# Side-chain replacements in a nanobody against an MmcQ/YjbR family protein

The surface this nanobody covers centres on an alanine-rich helix with an exposed leucine, bordered by a second helix and several charged residues. It belongs to an MmcQ/YjbR family DNA-binding protein from a Chloroflexota bacterium. The structures here are models, so every effect on binding is a prediction rather than a measurement.

Target sequence: MTDRSNGHGPSDLAAAVELAVAGLDDVERREAESAVEFARAGRVFAVVEGQSASYRLTPAVARAALGTPDTTPSQRGSDWVTFRPLTLDRFALDRAIAWLESAWRKAAT

Starting nanobody: QVQLVESGGGLVQAGGSLRLSCAASGFSLSNISMAWYRQAPGKEREWVAAIQPKDNKTKYADSVKGRFTISRDNAKNTVYLQMNSLKPEDTAVYYCYVIYMGQYWGQGTQVTVSA

Co-folded model of the target and the binder:
Amino acid sequence: MTDRSNGHGPSDLAAAVELAVAGLDDVERREAESAVEFARAGRVFAVVEGQSASYRLTPAVARAALGTPDTTPSQRGSDWVTFRPLTLDRFALDRAIAWLESAWRKAAT
Amino acid sequence: QVQLVESGGGLVQAGGSLRLSCAASGFSLSNISMAWYRQAPGKEREWVAAIQPKDNKTKYADSVKGRFTISRDNAKNTVYLQMNSLKPEDTAVYYCYVIYMGQYWGQGTQVTVSA
């Protein structure tokens, strides 16, 4: 069925992250050529680029995230995790949004 | 049977205005965030604006800030995009988007801005 593939863009993950960010306070959105960065108090906490989203997480949350599918360490730093889901099903959406919220909370400190 | 239906597109001269509507059915918008995306010919779909149900918080892409306004009418279960000071580079198919037990896109409405 086309519900989960009803999208008309190359990056439904980016769409989901952008929508979730709209509900977070004190976020600065910065557009670059191939990426969108989200910052809180000058600290970038999430980046969407192409088919991936990267999150700056606490060590505990990053470790847990790296134990789930489609995640890799990020070249952005040791506290960053990149998520590149092959299928953006409900569980992948939940993880993407939960990590976004976690990164946003971390950026407050 | 979640559906999103965009309307209000058309042909307009540069500097003009259009108001797009996204009517939702099968769910209530009152607790759901919505976003507008657009896709120009030969380009990837790009985020334009989003609105949250609480406090009507809004966010905009840099390319449209100050020119576009997203708003919501919960009684009509509809989200709007007021587009002012339109430029030829705003030419695109405009889509509305929600996450509600999955992700859903509308079918799109064409906006064409002539020089």
């Amino acid at each position: 069925m086309t519900d989960r593939s009803n999208g008309h863009g190359p990056s439904d993950l980016a769409a989901a992250v952008e929508l979730a960010v709209a509900g977070l306070d004190d976020v600065e959105r910065r557009e670059a050529e191939s990426a969108v960065e989200f910052a809180r108090a000058g600290r970038v906490f999430a980046v969407v680029e192409g088919q991936s989203a990267s999150y700056r997480l606490t060590p505990a949350v990053a470790r847990a995230a790296l134990g789930t599918p489609d995640t890799t360490p990020s070249q952005r730093g040791s506290d960053w995790v990149t998520f590149r889901p092959l299928t953006l099903d409900r569980f992948a959406l939940d993880r993407a949004i939960a990590w976004l919220e976690s990164a946003w909370r971390k950026a407050a400190t | 049977q979640v559906q999103l239906v965009e309307s209000g597109g058309g042909l307009v001269q540069a500097g003009g205005s259009l108001r797009l509507s996204c009517a939702a059915s099968g769910f209530s918008l009152s607790n759901i965030s919505m976003a507008w995306y657009r896709q120009a010919p030969g380009k990837e779909r790009e985020w334009v604006a989003a609105i949250q149900p609480k406090d009507n918080k809004t966010k905009y892409a840099d390319s449209v800030k100050g020119r576009f306004t997203i708003s919501r009418d919960n009684a009509k279960n509809t989200v709007y995009l007021q587009m002012n000071s339109l430029k030829p580079e705003d030419t695109a198919v405009y889509y509305c988007y929600v996450i509600y037990m999955g992700q859903y896109w509308g079918q799109g409405t064409q906006v064409t801005v002539s020089a």

Residues are numbered sequentially along each chain, without an antibody numbering scheme. Each trial makes one replacement in the working design, the best binder so far, and is compared with it.

1. Gln103Ile, in CDR3, is predicted to stabilize the complex. Glutamine hydrogen-bonds to target Asp12, whereas isoleucine gives up that bond and rests against both Asp12 and Ala16, a nonpolar contact that may explain the gain. A hydrogen bond to the backbone of target Ala15 also passes from binder Tyr37 to Tyr97. Ile103 enters the working design.

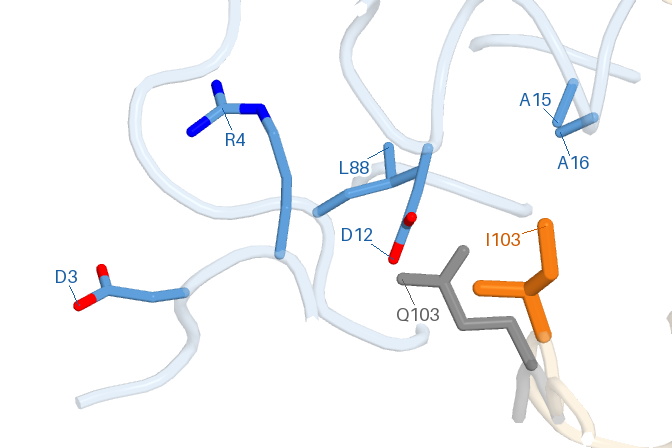
Gln103Ile near target Asp12, Ala15 and Ala16, with the old side chain gray, the new one orange and target residues blue. These views use one predicted model apiece and draw its polar contacts as dashes; only those that persist from model to model count as bonds in the text.

2. With Asn56Lys, in CDR2, predicted affinity falls. Neither side chain keeps a steady contact with the target, so the contacts do not explain the loss. Asn56 stays.

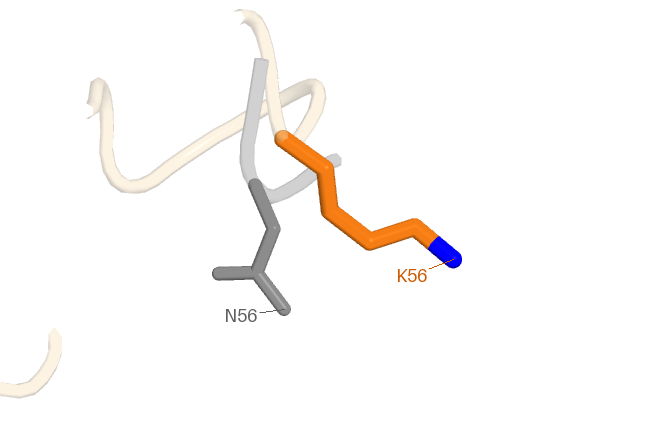
Asn56Lys, with the old binder laid onto the new pose and no target residue close enough to draw.

3. Tyr100Gln, in CDR3, brings a large predicted loss. Tyrosine has no lasting contact with the target, yet the variant cannot be placed reliably against it. The ring may support the shape of the loop, and it is retained.

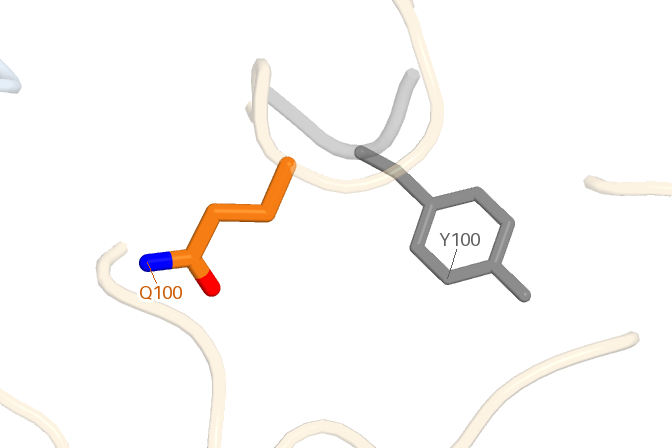
Tyr100Gln, with no target residue near enough to show.

4. Val98Pro, in CDR3, is predicted to destabilize the complex greatly. Valine only grazes target Leu19, but with proline the binding arrangement becomes uncertain. Proline restricts the backbone and lacks an amide hydrogen, so it may distort the stretch carrying binder Tyr97 and Ile99. Val98 stays.

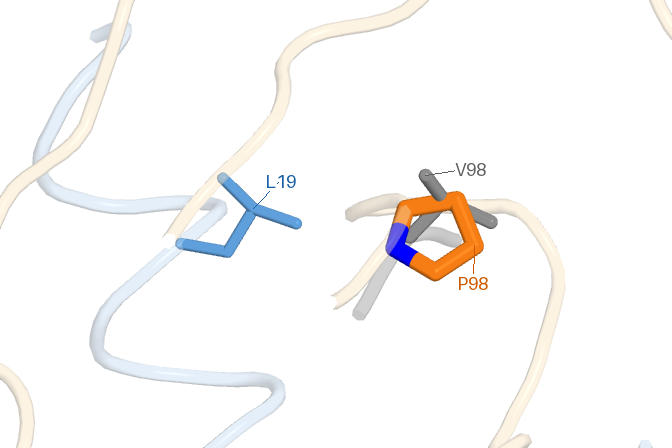
Val98Pro beside target Leu19, with the variant laid onto the earlier design's pose.

5. With Gly102Leu, in CDR3, predicted affinity rises. Glycine hardly reaches target Leu93, whereas leucine lies against target Arg90, and binder Ile99 now meets Leu93. Arginine has a hydrocarbon stem that can suit a nonpolar neighbour, so added packing on this second helix is a plausible cause. Leu102 is carried forward.

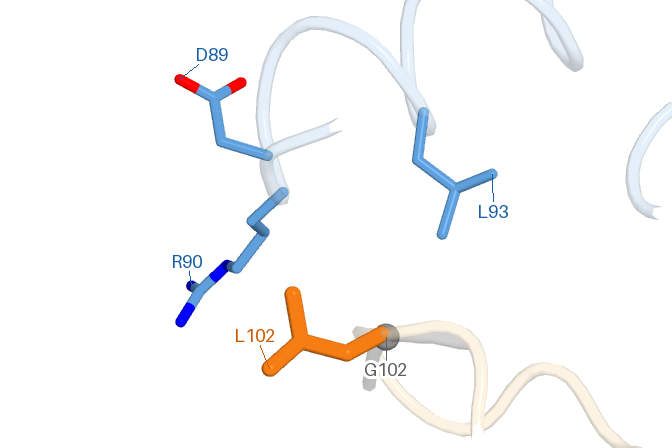
Gly102Leu with target Asp89, Arg90 and Leu93.

6. Tyr97Phe, in CDR3, leaves predicted affinity about the same. The hydrogen bond to the backbone of target Ala15 disappears, but the ring still covers Ala15 and Leu19 and adds Ala16. Although other contacts also adjust, this suggests that the ring matters more than its hydroxyl. The working design keeps Tyr97.

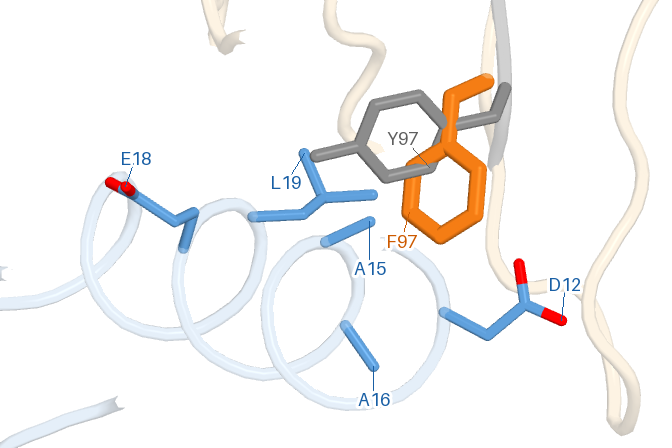
Tyr97Phe with target Ala15, Ala16 and Leu19.

7. Asn56Lys, now tried with Leu102 present, is about level with the working design by the score. Again, neither residue engages the target steadily. Lysine offers no predicted advantage in either background and is not adopted.

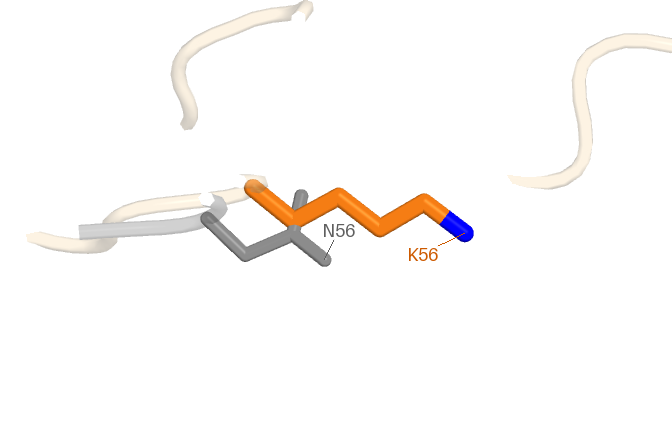
Asn56Lys, with no target residue within drawing range.

8. Tyr97His makes predicted affinity far lower. Tyrosine lies across target Ala15 and Leu19, while the histidine variant finds no dependable placement. A smaller, more polar ring probably covers this nonpolar patch poorly. Tyr97 remains.

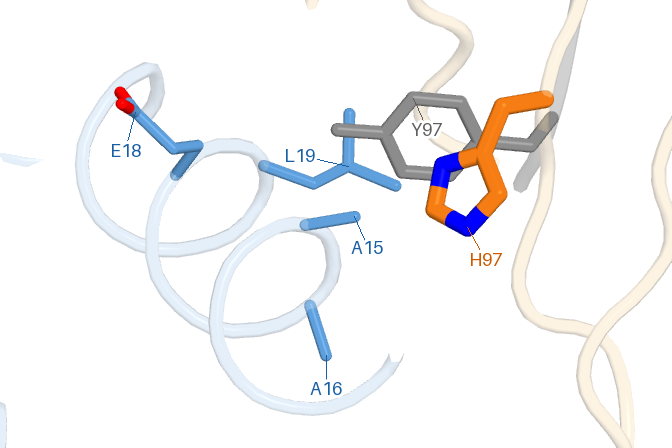
Tyr97His with target Ala15, Ala16, Glu18 and Leu19.

9. Lys59Arg, in CDR2, produces no clear predicted change. Both side chains lean on target Ala22, and arginine adds hydrogen bonds to the backbone of target Leu24 and Val27. Binder Gln52 loses its bond to the Ala22 backbone, which may offset them. Lys59 is kept.

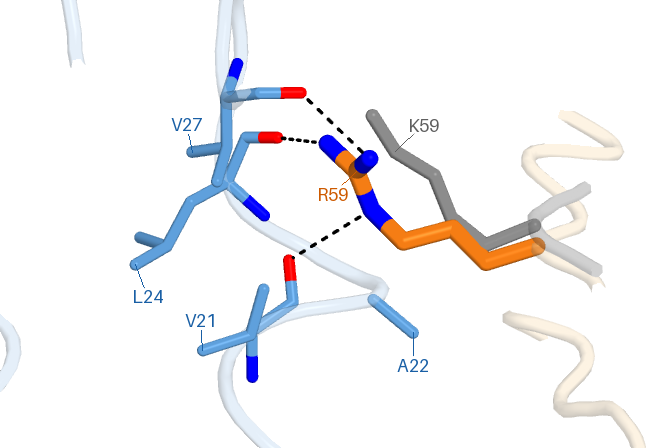
Lys59Arg with target Val21, Ala22, Leu24 and Val27.

10. Lys59Glu is far inferior by the score. Lysine sits against target Ala22, but glutamate leaves the model without a convincing complex. The nearby backbone carbonyls of the target probably favor a positive hydrogen-bond donor, as lysine and arginine both are, over a negative carboxylate. The replacement is dropped.

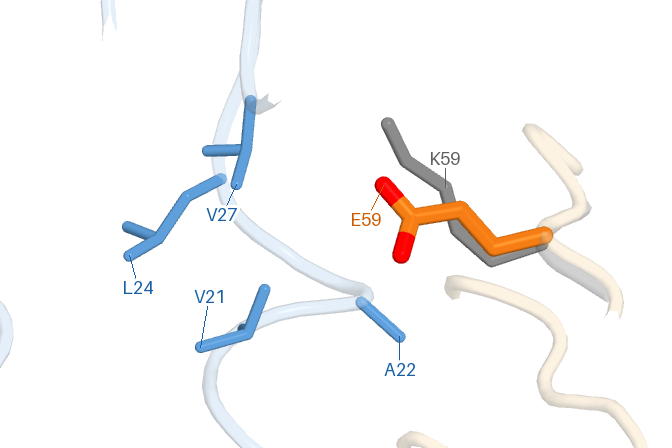
Lys59Glu near target Ala22, Leu24 and Val27, with the variant laid onto the earlier design's pose.

11. With Ser33Thr, in CDR1, predicted affinity holds steady. Threonine contacts target Leu19 as serine does, and binder Lys59 gains a hydrogen bond to the backbone of target Val21. The extra methyl group seems tolerated without being useful, and Ser33 stays.

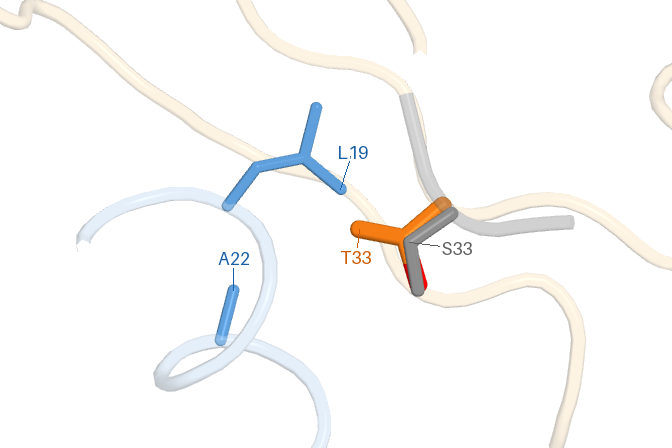
Ser33Thr with target Leu19 and Ala22.

12. Ile103Glu is roughly neutral by the score. In the working design, isoleucine now only brushes target Asp12, Ala15, Ala16 and Leu93. Glutamate meets target Ser11, Asp12 and Leu88 and hydrogen-bonds to the Asp12 backbone. The binder shifts, however: its Tyr97 bonds to the backbone of target Ala16 instead of Ala15, and its Ile99 leaves target Ile97. These changes appear to cancel, and Ile103 is retained.

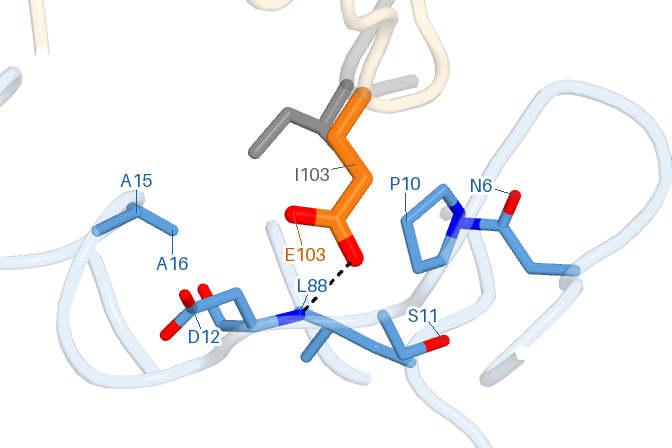
Ile103Glu with target Ser11, Asp12 and Leu88.

13. Ser33Asp causes a steep fall in predicted affinity. Serine fits against target Leu19, whereas the aspartate variant has no trustworthy bound position. Burying a charge beside leucine is probably costly, and the replacement is discarded.

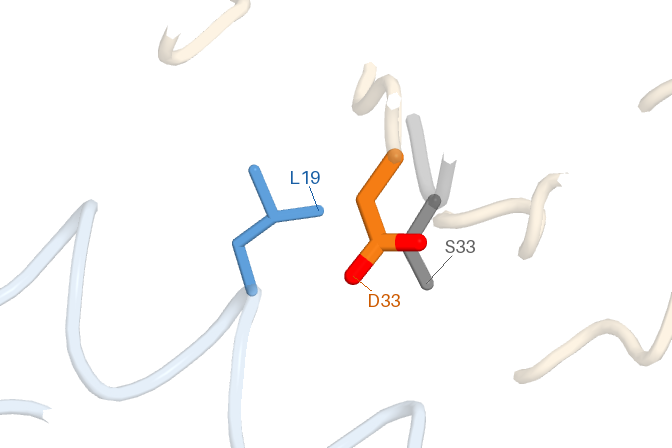
Ser33Asp beside target Leu19.

14. Tyr97Arg is predicted to destabilize the complex severely. Without tyrosine over target Ala15 and Leu19, the modelled arrangement is unreliable. A flexible, charged chain seems a poor substitute for the broad nonpolar face that tyrosine and phenylalanine share. Tyr97 stays.

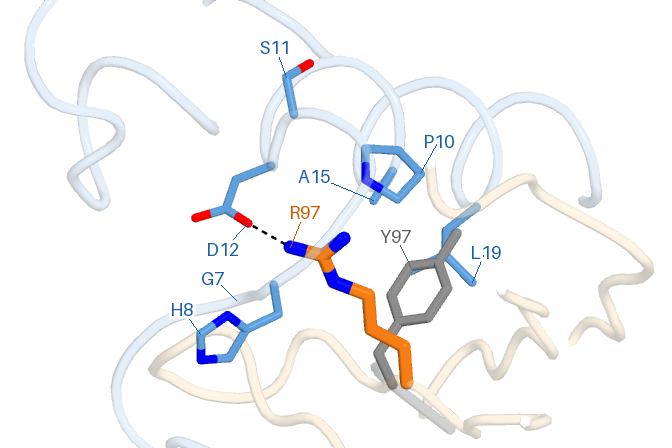
Tyr97Arg with target Asp12, Ala15 and Leu19.

15. Ile103Tyr gives a large predicted loss. In place of isoleucine's light contacts, tyrosine hydrogen-bonds to target Asp12 and presses against Asp12 and Leu88. The binder moves, separating its Ile99 from target Ile97, while its Tyr97 gains contact with target Ala16 but loses the bond to Ala15. Glutamate causes similar losses without penalty, so they are not a full explanation, and the ring's bulk may contribute. Ile103 remains.

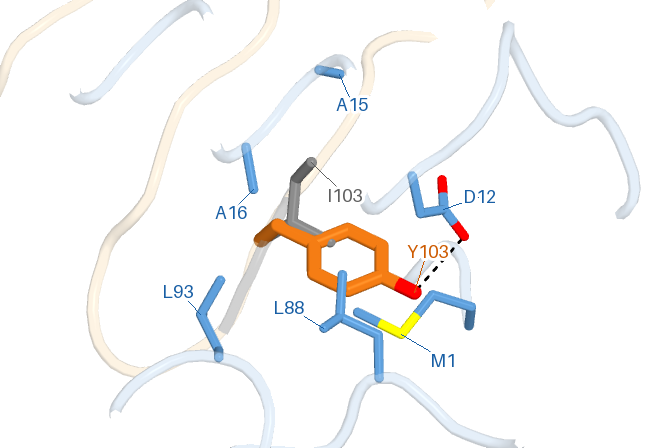
Ile103Tyr with target Asp12, Ala15, Ala16 and Leu88.

16. Ile103Leu leaves predicted affinity essentially unchanged. Leucine settles against target Asp12, which isoleucine only skims, and the other contacts persist. These equally sized aliphatic residues appear interchangeable here, and the working design keeps isoleucine.

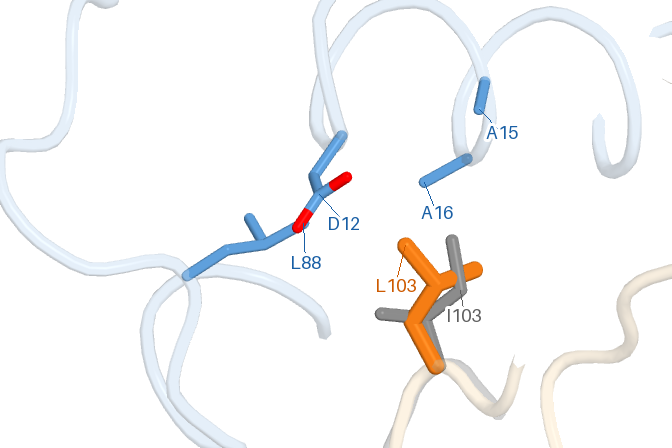
Ile103Leu with target Asp12, Ala15, Ala16 and Leu88.

17. Met101Thr, in CDR3, brings neither a clear predicted gain nor a loss. Methionine lies along target Arg90, while the shorter threonine scarcely reaches Arg90 and Leu93. That packing therefore seems dispensable, although Met101 stays.

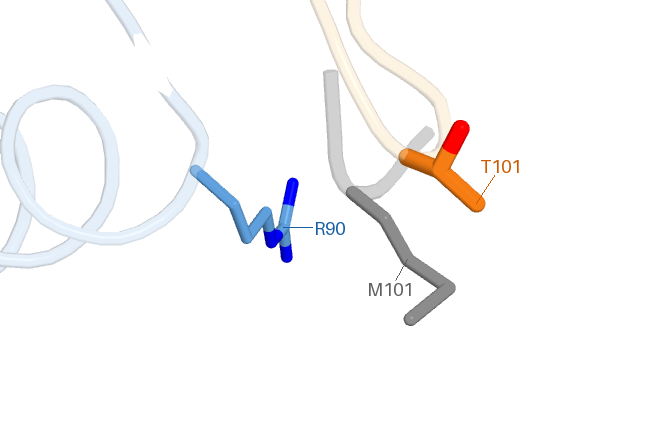
Met101Thr beside target Arg90.

18. With Ser33Phe, predicted affinity is much lower. Serine already reaches target Leu19, and the phenylalanine variant yields no well-defined complex. The ring probably needs more room than the target helix leaves, and it is not kept.

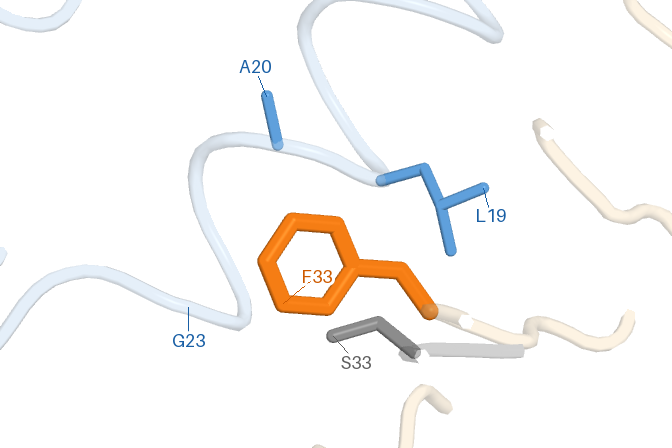
Ser33Phe with target Leu19, Ala20 and Gly23.

19. Ser33Gly gives a large predicted gain. Glycine makes only slight contact with target Leu19, less than serine does. Elsewhere, binder Arg45 gains a hydrogen bond to the backbone of target Pro10, and binder Gln52 switches its bond from the backbone of target Ala22 to that of Leu19. Removing the side chain may let the surrounding surfaces fit together better. Gly33 joins the working design.

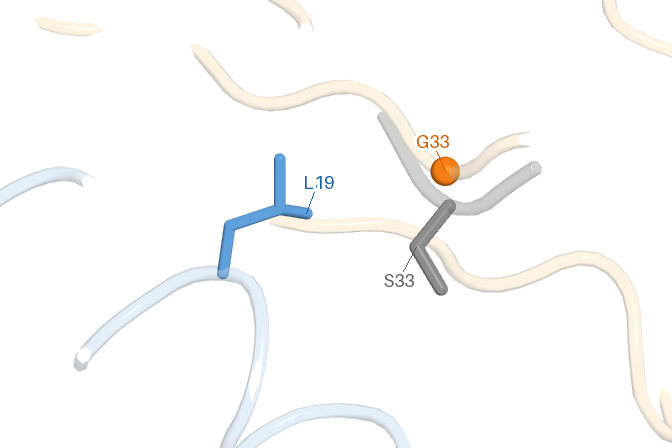
Ser33Gly beside target Leu19.

The best design overall combines Gln103Ile, Gly102Leu and Ser33Gly. Its predicted affinity is far higher than that of the starting nanobody, and its interface is modelled with confidence.

Final nanobody: QVQLVESGGGLVQAGGSLRLSCAASGFSLSNIGMAWYRQAPGKEREWVAAIQPKDNKTKYADSVKGRFTISRDNAKNTVYLQMNSLKPEDTAVYYCYVIYMLIYWGQGTQVTVSA

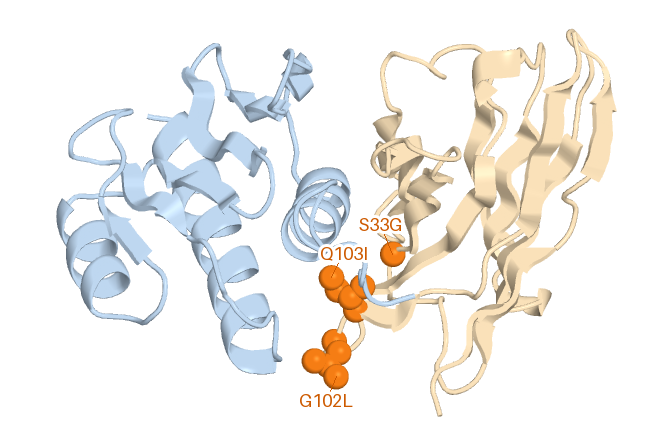
The whole final complex, with the target pale blue, the binder pale orange and the side chains that differ from the start as orange spheres.

Against this target, the predictions favor nonpolar cover for the helix bearing Ala15, Ala16 and Leu19. Binder position 97 does best with tyrosine or phenylalanine, while binder Ile99 bridges to target Leu93 and Ile97. Binder position 33, facing Leu19, favors glycine over serine or threonine. Leucine at binder position 102 extends the packing to target Asp89 and Arg90, and position 103 accepts isoleucine, leucine or, with a shifted pose, glutamate.

Around this core, the models favor lysine or arginine at binder position 59. They also show salt bridges from binder Arg45 to target Asp3 and Asp12 and from binder Lys57 to target Asp25, with further packing by the binder's framework residues Tyr37, Trp47 and Trp105, though no trial tests these five positions.

The predictions argue against giving the binder a bulky ring or an acid at 33, an acid at 59, histidine or arginine at 97, or tyrosine at 103. They also favor keeping binder Val98 over proline and Tyr100 over glutamine, even though both residues make little contact with the target.